The target is an anti-sigma factor antagonist from Bacteroidota. Its binding site is a mostly helical surface with hydrophobic patches and charged edges.

Target sequence: MKITIDRTDEGFLVVLNGRVDTTNYNAFENSIAHLYNEKGAAIYLDCSGLDYISSSGLRIFLTLQKKVKVQGGMLKIFAMQPQIKEIFDISGFSSIFSIYPDYETAKHAG

Starting design, an 80-residue minibinder with two helices: MKEERLKELKKELEKIRKIAQKYIKRVGKLIEQMTSDNDEEIEKEINELLDLYDEHADELLELFEQIKKLEKEIEEEKNQ

Modelled complex:
Amino acid sequence: MKITIDRTDEGFLVVLNGRVDTTNYNAFENSIAHLYNEKGAAIYLDCSGLDYISSSGLRIFLTLQKKVKVQGGMLKIFAMQPQIKEIFDISGFSSIFSIYPDYETAKHAG
Amino acid sequence: MKEERLKELKKELEKIRKIAQKYIKRVGKLIEQMTSDNDEEIEKEINELLDLYDEHADELLELFEQIKKLEKEIEEEKNQ
Repeated sequence: MKITIDRTDEGFLVVLNGRVDTTNYNAFENSIAHLYNEKGAAIYLDCSGLDYISSSGLRIFLTLQKKVKVQGGMLKIFAMQPQIKEIFDISGFSSIFSIYPDYETAKHAG
Repeated sequence: MKEERLKELKKELEKIRKIAQKYIKRVGKLIEQMTSDNDEEIEKEINELLDLYDEHADELLELFEQIKKLEKEIEEEKNQ
């Protein structure tokens, strides 16, 4: 699992590569936890490199959504691979998140 | 046979999916209501719903994986 976080004019761009599973979900959360304190932040989550997600990983996405919402910000997910989208669909999580096909669409969504 | 087993797995998945998605739908509504004034109260309710969801989550994903594997096997047999 590799994560990069860059500040942009639009907010923060978070890029995920690899897997989120029961062996590394704490490390994943630790890498993003500073975003929980960013007031009014727009967080753009690039899932193009996300190959697998467990139920514990889904819970971390939810925690990020909650914490960002409380701080007046928003979470936008984009470029999700089809097999990951199926997991979000069957789990019911697709209705909780704003999911877009690409970064440009996510940036211009109101 | 594999087709009958697939039908049974899909029926079981649908039952569990409805239960799990009911909890997650309520979680989504609660997140929409969160503010800095009520976040501790709503967080507690969200965590209770997620604990209920977690009772089904592994089975839901395991059934989904079994169904995908069996569908692939049936398709491969048709192409032989």

One side of the target's site holds R59, L62, K66 and V70; the other runs from E86 to I96. Target residues Y52 to S55 lie alongside. All structures and binding outcomes here come from computation, not experiment. Each variant makes one or two swaps in the template, the best design so far.

## Variant 1

Problem: What do Q21L in helix 1 and Y53H in helix 2 do together?

Solution: Computed binding stays about level, and the template is kept. L21 still touches target G92 but loses glutamine's hydrogen bonds to the backbone of target D89 and I90, which binder R17 picks up. H53, like tyrosine, hydrogen-bonds to target S91 and rests against F93, so the replacement contacts may offset the losses.

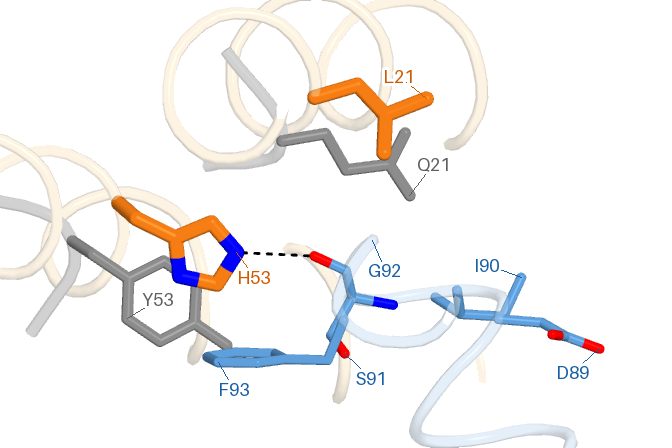
Q21L and Y53H near target D89 to F93, with old side chains gray, new ones orange and target residues blue. Each close-up shows one of several predicted models, with close polar atoms joined by dashes; the text goes by what most predictions agree on, which may be fewer bonds.

## Variant 2

Problem: How does I24F, in helix 1, fare?

Solution: It is predicted to destabilize the complex greatly and is dropped. Isoleucine nestles against target G92, F93 and I96; phenylalanine trades I96 for S91, and binder Q21 loses its contacts. The patch may suit isoleucine's particular shape.

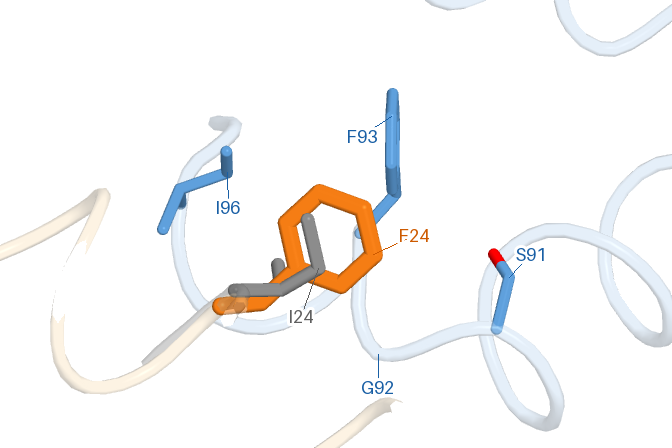
I24F beside target S91, G92, F93 and I96.

## Variant 3

Problem: What follows from S36Y in the binder's loop?

Solution: Predicted binding hardly moves, so the template stands. Serine only grazes target V70, and tyrosine finds no lasting partner, suggesting that this position contributes little.

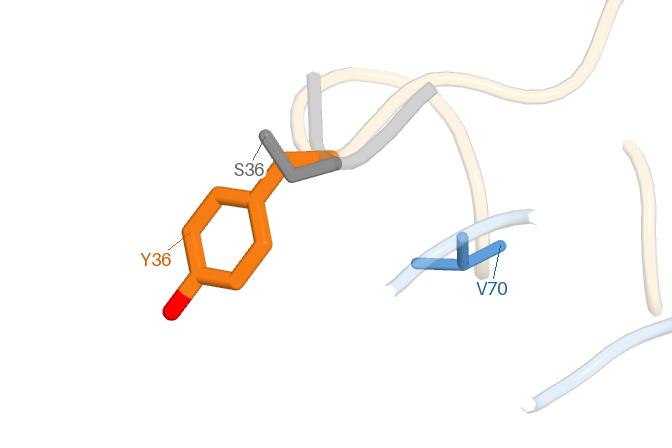
S36Y with target V70.

## Variant 4

Problem: What happens with L60F and K68Q, both in helix 2?

Solution: The pair is expected to hurt badly and is discarded. Binder L60 sits against target I90, while the bulkier F60 also reaches S91, and binder L13 loses I90. Neutral Q68 gives up the salt bridge to target E86. Crowding, lost charge or both could be responsible.

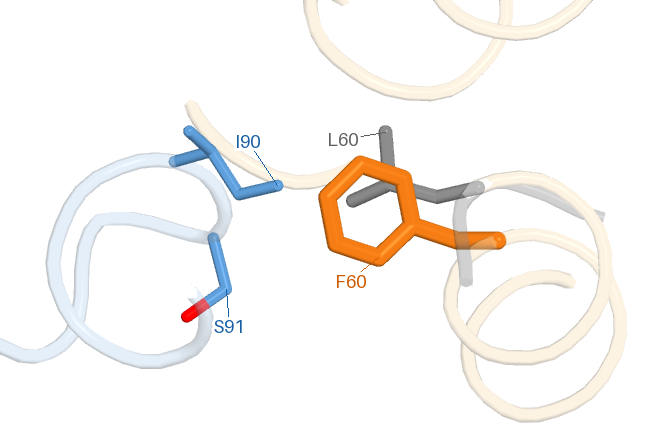
L60F beside target I90 and S91.

## Variant 5

Problem: How does the design respond to Y53K and L60G in helix 2?

Solution: Computed binding goes down sharply, and neither swap is kept. K53 still reaches target S91 and F93, but without an aromatic ring. G60 nearly loses leucine's contact with target I90, and glycine also tends to loosen helices. Either swap could account for the drop.

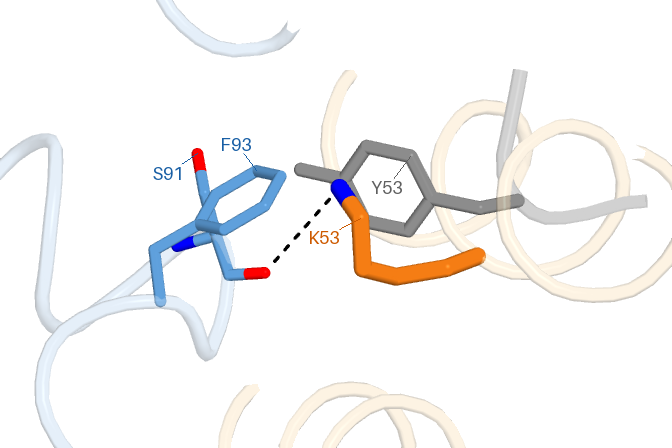
Y53K beside target S91 and F93.

## Variant 6

Problem: What comes of I24L in helix 1 with M34F in the loop?

Solution: This is expected to be a far weaker binder, and the template remains. Originally I24 meets target G92, F93 and I96, while M34 meets target K66 and V70. Both swaps stay hydrophobic but alter shape. The variant cannot be placed reliably on the target, so no new contacts explain the result.

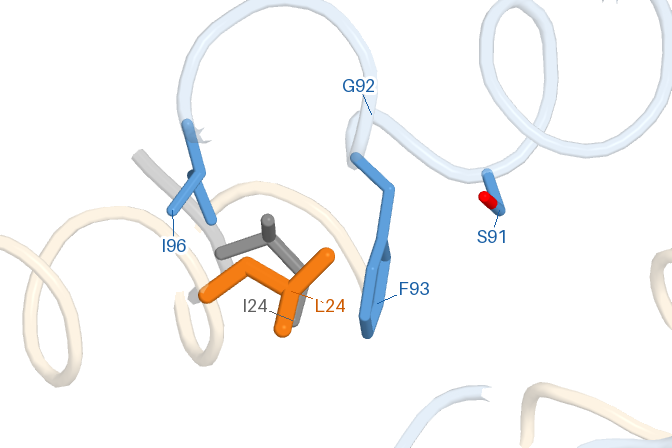
I24L with target S91, G92, F93 and I96.

## Variant 7

Problem: What is the effect of D58E in helix 2?

Solution: Modelled binding is essentially unchanged, and D58 stays. Both acids merely brush target S55, so the extra length seems to offer little, although binder L61 now leans on that serine.

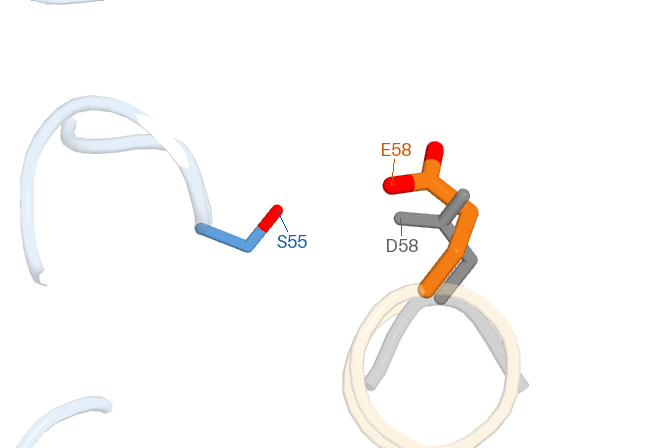
D58E near target S55.

## Variant 8

Problem: How do L13K in helix 1 and L60A in helix 2 perform?

Solution: They are expected to hurt and are set aside. Both positions still touch target I90, and K13 adds a salt bridge to target E86, while binder Q21 loses its contacts. The new bridge may not repay the thinner hydrophobic cover over I90, though the swaps' effects cannot be separated.

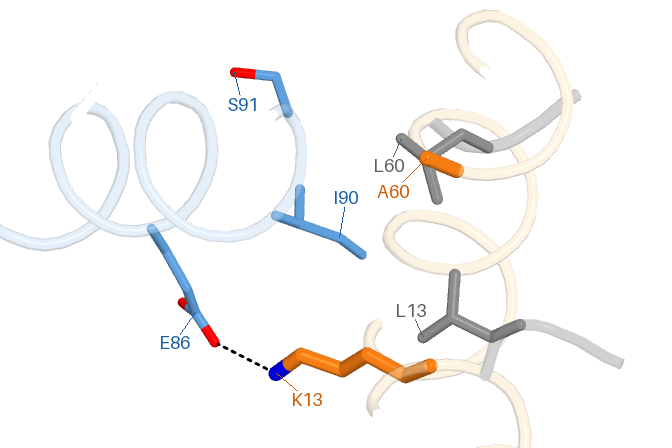
L13K and L60A near target E86, I90 and S91.

## Variant 9

Problem: Where does K68R, in helix 2, leave the design?

Solution: Computed binding is about the same, and lysine is retained. Arginine keeps the positive charge but scarcely reaches target E86, suggesting that lysine's salt bridge there is dispensable.

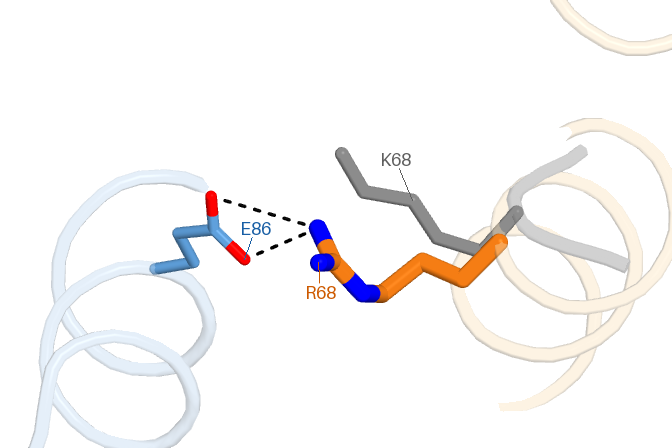
K68R near target E86.

## Variant 10

Problem: What does L61W in helix 2 do?

Solution: It is predicted to stabilize the complex, and this variant becomes the template. Leucine only skims target S55, I87, I90 and S91, whereas tryptophan settles against target S55, L58 and I87. Its broad ring probably fills space that leucine leaves open. Binder Y53 gains contact with target S91, and the improvement comes despite binder Q21 losing its hydrogen bonds.

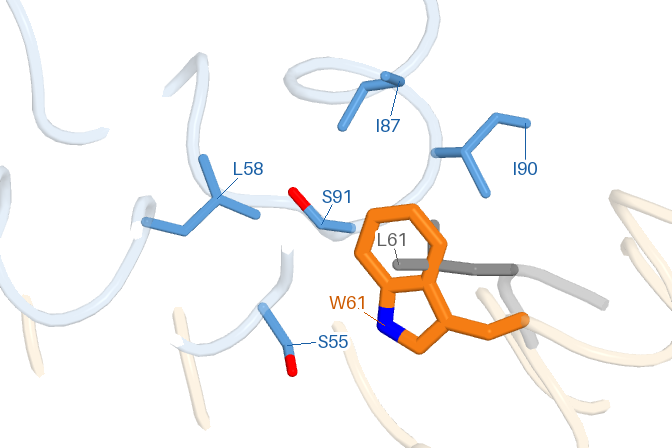
L61W among target S55, L58, I87, I90 and S91.

## Variant 11

Problem: How does D54I in helix 2 affect the new template?

Solution: Computed binding falls steeply, so D54 stays. Aspartate forms a salt bridge with target R59, while isoleucine makes only glancing contact with target S55 and R59. Binder D51 picks up a bridge to that arginine, apparently an inadequate substitute.

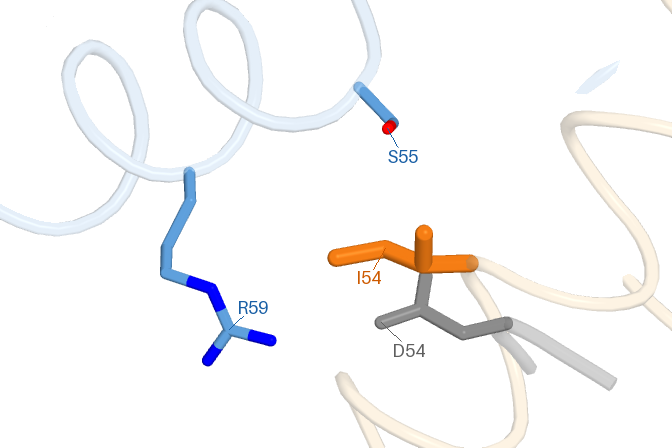
D54I near target S55 and R59, with the old binder overlaid on the new pose.

## Variant 12

Problem: What results from L13I in helix 1 plus E43K in helix 2?

Solution: The pair is predicted to destabilize the complex severely and is rejected. I13 loses leucine's hold on target I90. K43 loses glutamate's salt bridge and packing with target K66, plausibly through repulsion between like charges. Binder W61 also parts from target S55 and L58, so the losses are widespread and neither swap can be singled out.

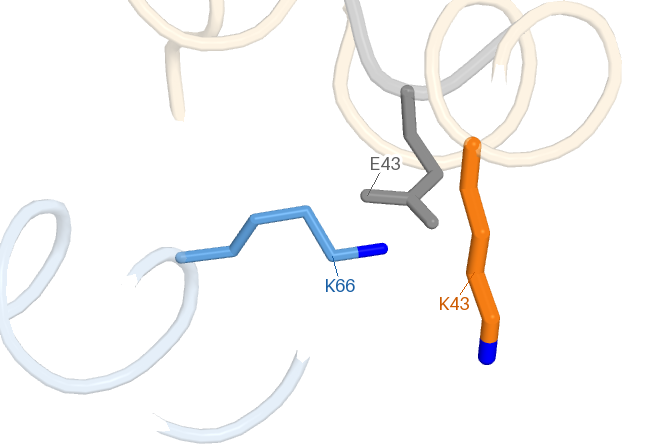
E43K with target K66.

## Variant 13

Problem: What about G28D in helix 1 with E43D in helix 2?

Solution: This is expected to be a stronger binder, and both swaps enter the template. D28 lies against target I96, which glycine hardly reaches. The shorter D43 loses packing with target K66 but preserves the salt bridge. Binder V27 and I31 gain contact with target L62, and W61 hydrogen-bonds to the backbone of target I53. The binder may seat better overall, but the credit belongs to the pair.

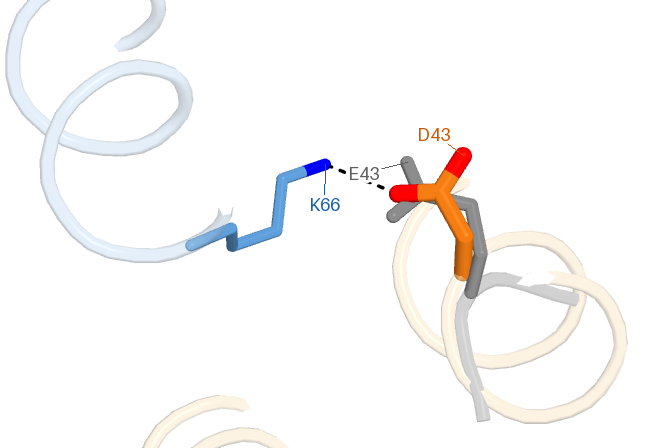
E43D beside target K66.

## Variant 14

Problem: How do L13Y and I31Y, both in helix 1, turn out?

Solution: They are expected to hurt greatly, leaving the template unchanged. Y13 keeps little of leucine's contact with target I90. Y31 retains target K66 but leaves L62 for Q65 and K69. Binder R17 and L60 also lose target I90, and binder V27 loses target L62, suggesting that the larger rings shift the binder off both hydrophobic spots.

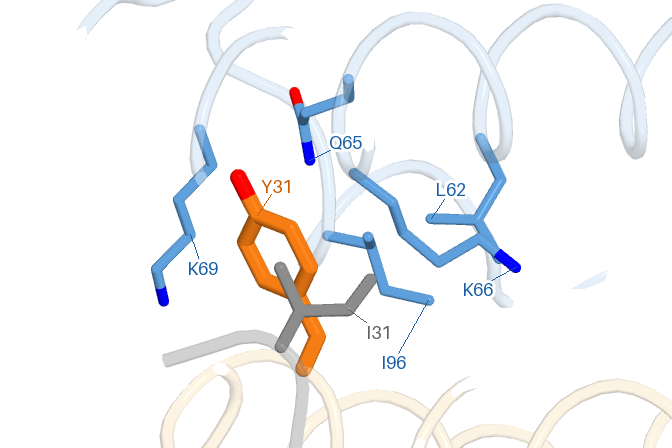
I31Y among target L62, Q65, K66, K69 and I96.

## Variant 15

Problem: What do M1S at the binder's N-terminus and A57N in helix 2 produce?

Solution: Computed binding goes far down, and both are dropped. Position 1 has no stable contact before or after. N57 presses on target S55, which alanine only brushes, while binder W61 and Y53 lose their hydrogen bonds to the target backbone. Asparagine may crowd its neighbours.

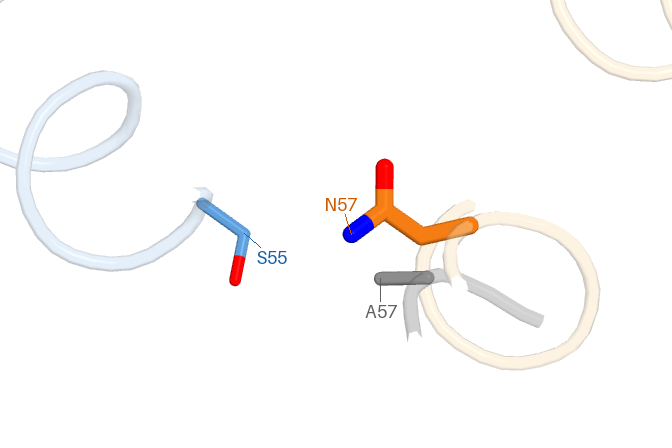
A57N beside target S55.

## Variant 16

Problem: What if A57N comes with the loop swap N38P instead?

Solution: A much weaker binder is again expected, and the template holds. N57 now hydrogen-bonds to target Y52, but binder V27, I31 and M34 lose target L62, K66 and V70, respectively. Neither residue at position 38 steadily touches the target, though proline could reshape the loop. The shared A57N is the likely cause, but it is never tested alone.

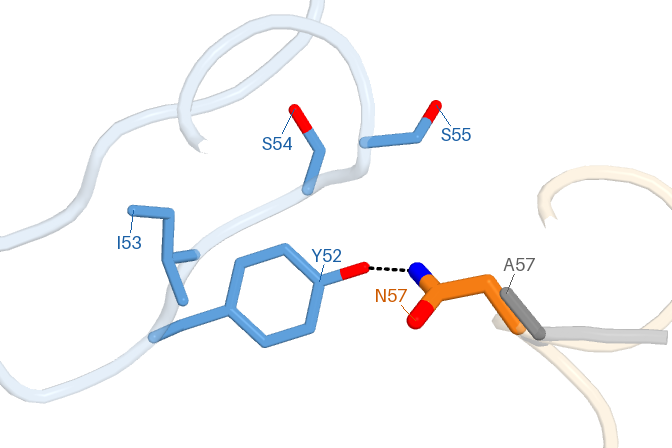
A57N near target Y52, I53, S54 and S55, with the old binder overlaid on the new pose.

## Variant 17

Problem: How does R17K in helix 1 compare with the template?

Solution: Predicted binding is much the same, so R17 remains. Both long, positive side chains lie against target I90 and seem to serve equally well. Binder Q21 regains contacts with target D89 and G92 without evident benefit.

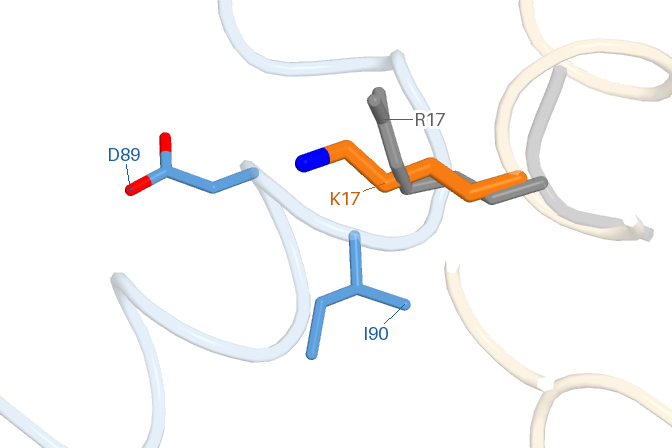
R17K near target D89 and I90.

## What the predictions favor

The best design is variant 13, carrying G28D, E43D and L61W. It is expected to be a far stronger binder than the starting design, and its interface is modelled with confidence.

Final sequence: MKEERLKELKKELEKIRKIAQKYIKRVDKLIEQMTSDNDEEIDKEINELLDLYDEHADELWELFEQIKKLEKEIEEEKNQ

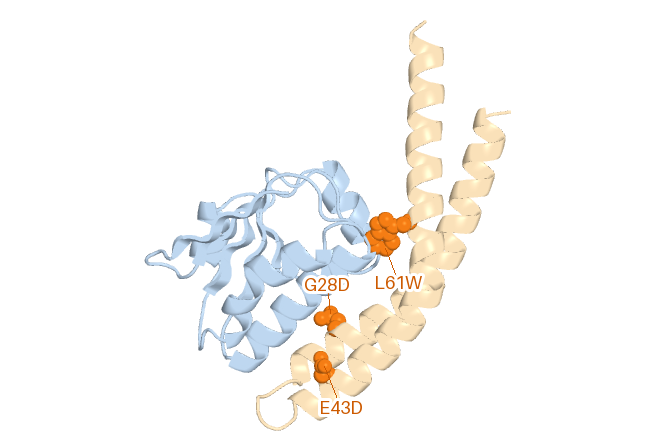
The final complex, with the target pale blue, the binder pale orange and the side chains changed from the start as orange spheres.

The predictions favor a large aromatic at binder position 61, where tryptophan covers target S55, L58 and I87. Elsewhere they favor closely fitted hydrophobic side chains: binder L13, L60 and F64 around target I90, binder I24 against target F93 and I96, and binder V27, I31 and L50 around target L62. Acids suit the target's positive charges, with binder D54 facing R59 and binder D43 facing K66; D43 is favored in combination with binder D28. A hydrogen-bonding ring at binder position 53 appears to suit target S91 and F93.

Conservative swaps at binder positions 17, 58 and 68 make little computed difference. The predictions argue against phenylalanine at 24 and isoleucine at 54. With less certainty, because the evidence comes from paired swaps, they also disfavor replacing the leucines at 13 and 60, or placing tyrosine at 31, a positive charge at 43 or asparagine at 57.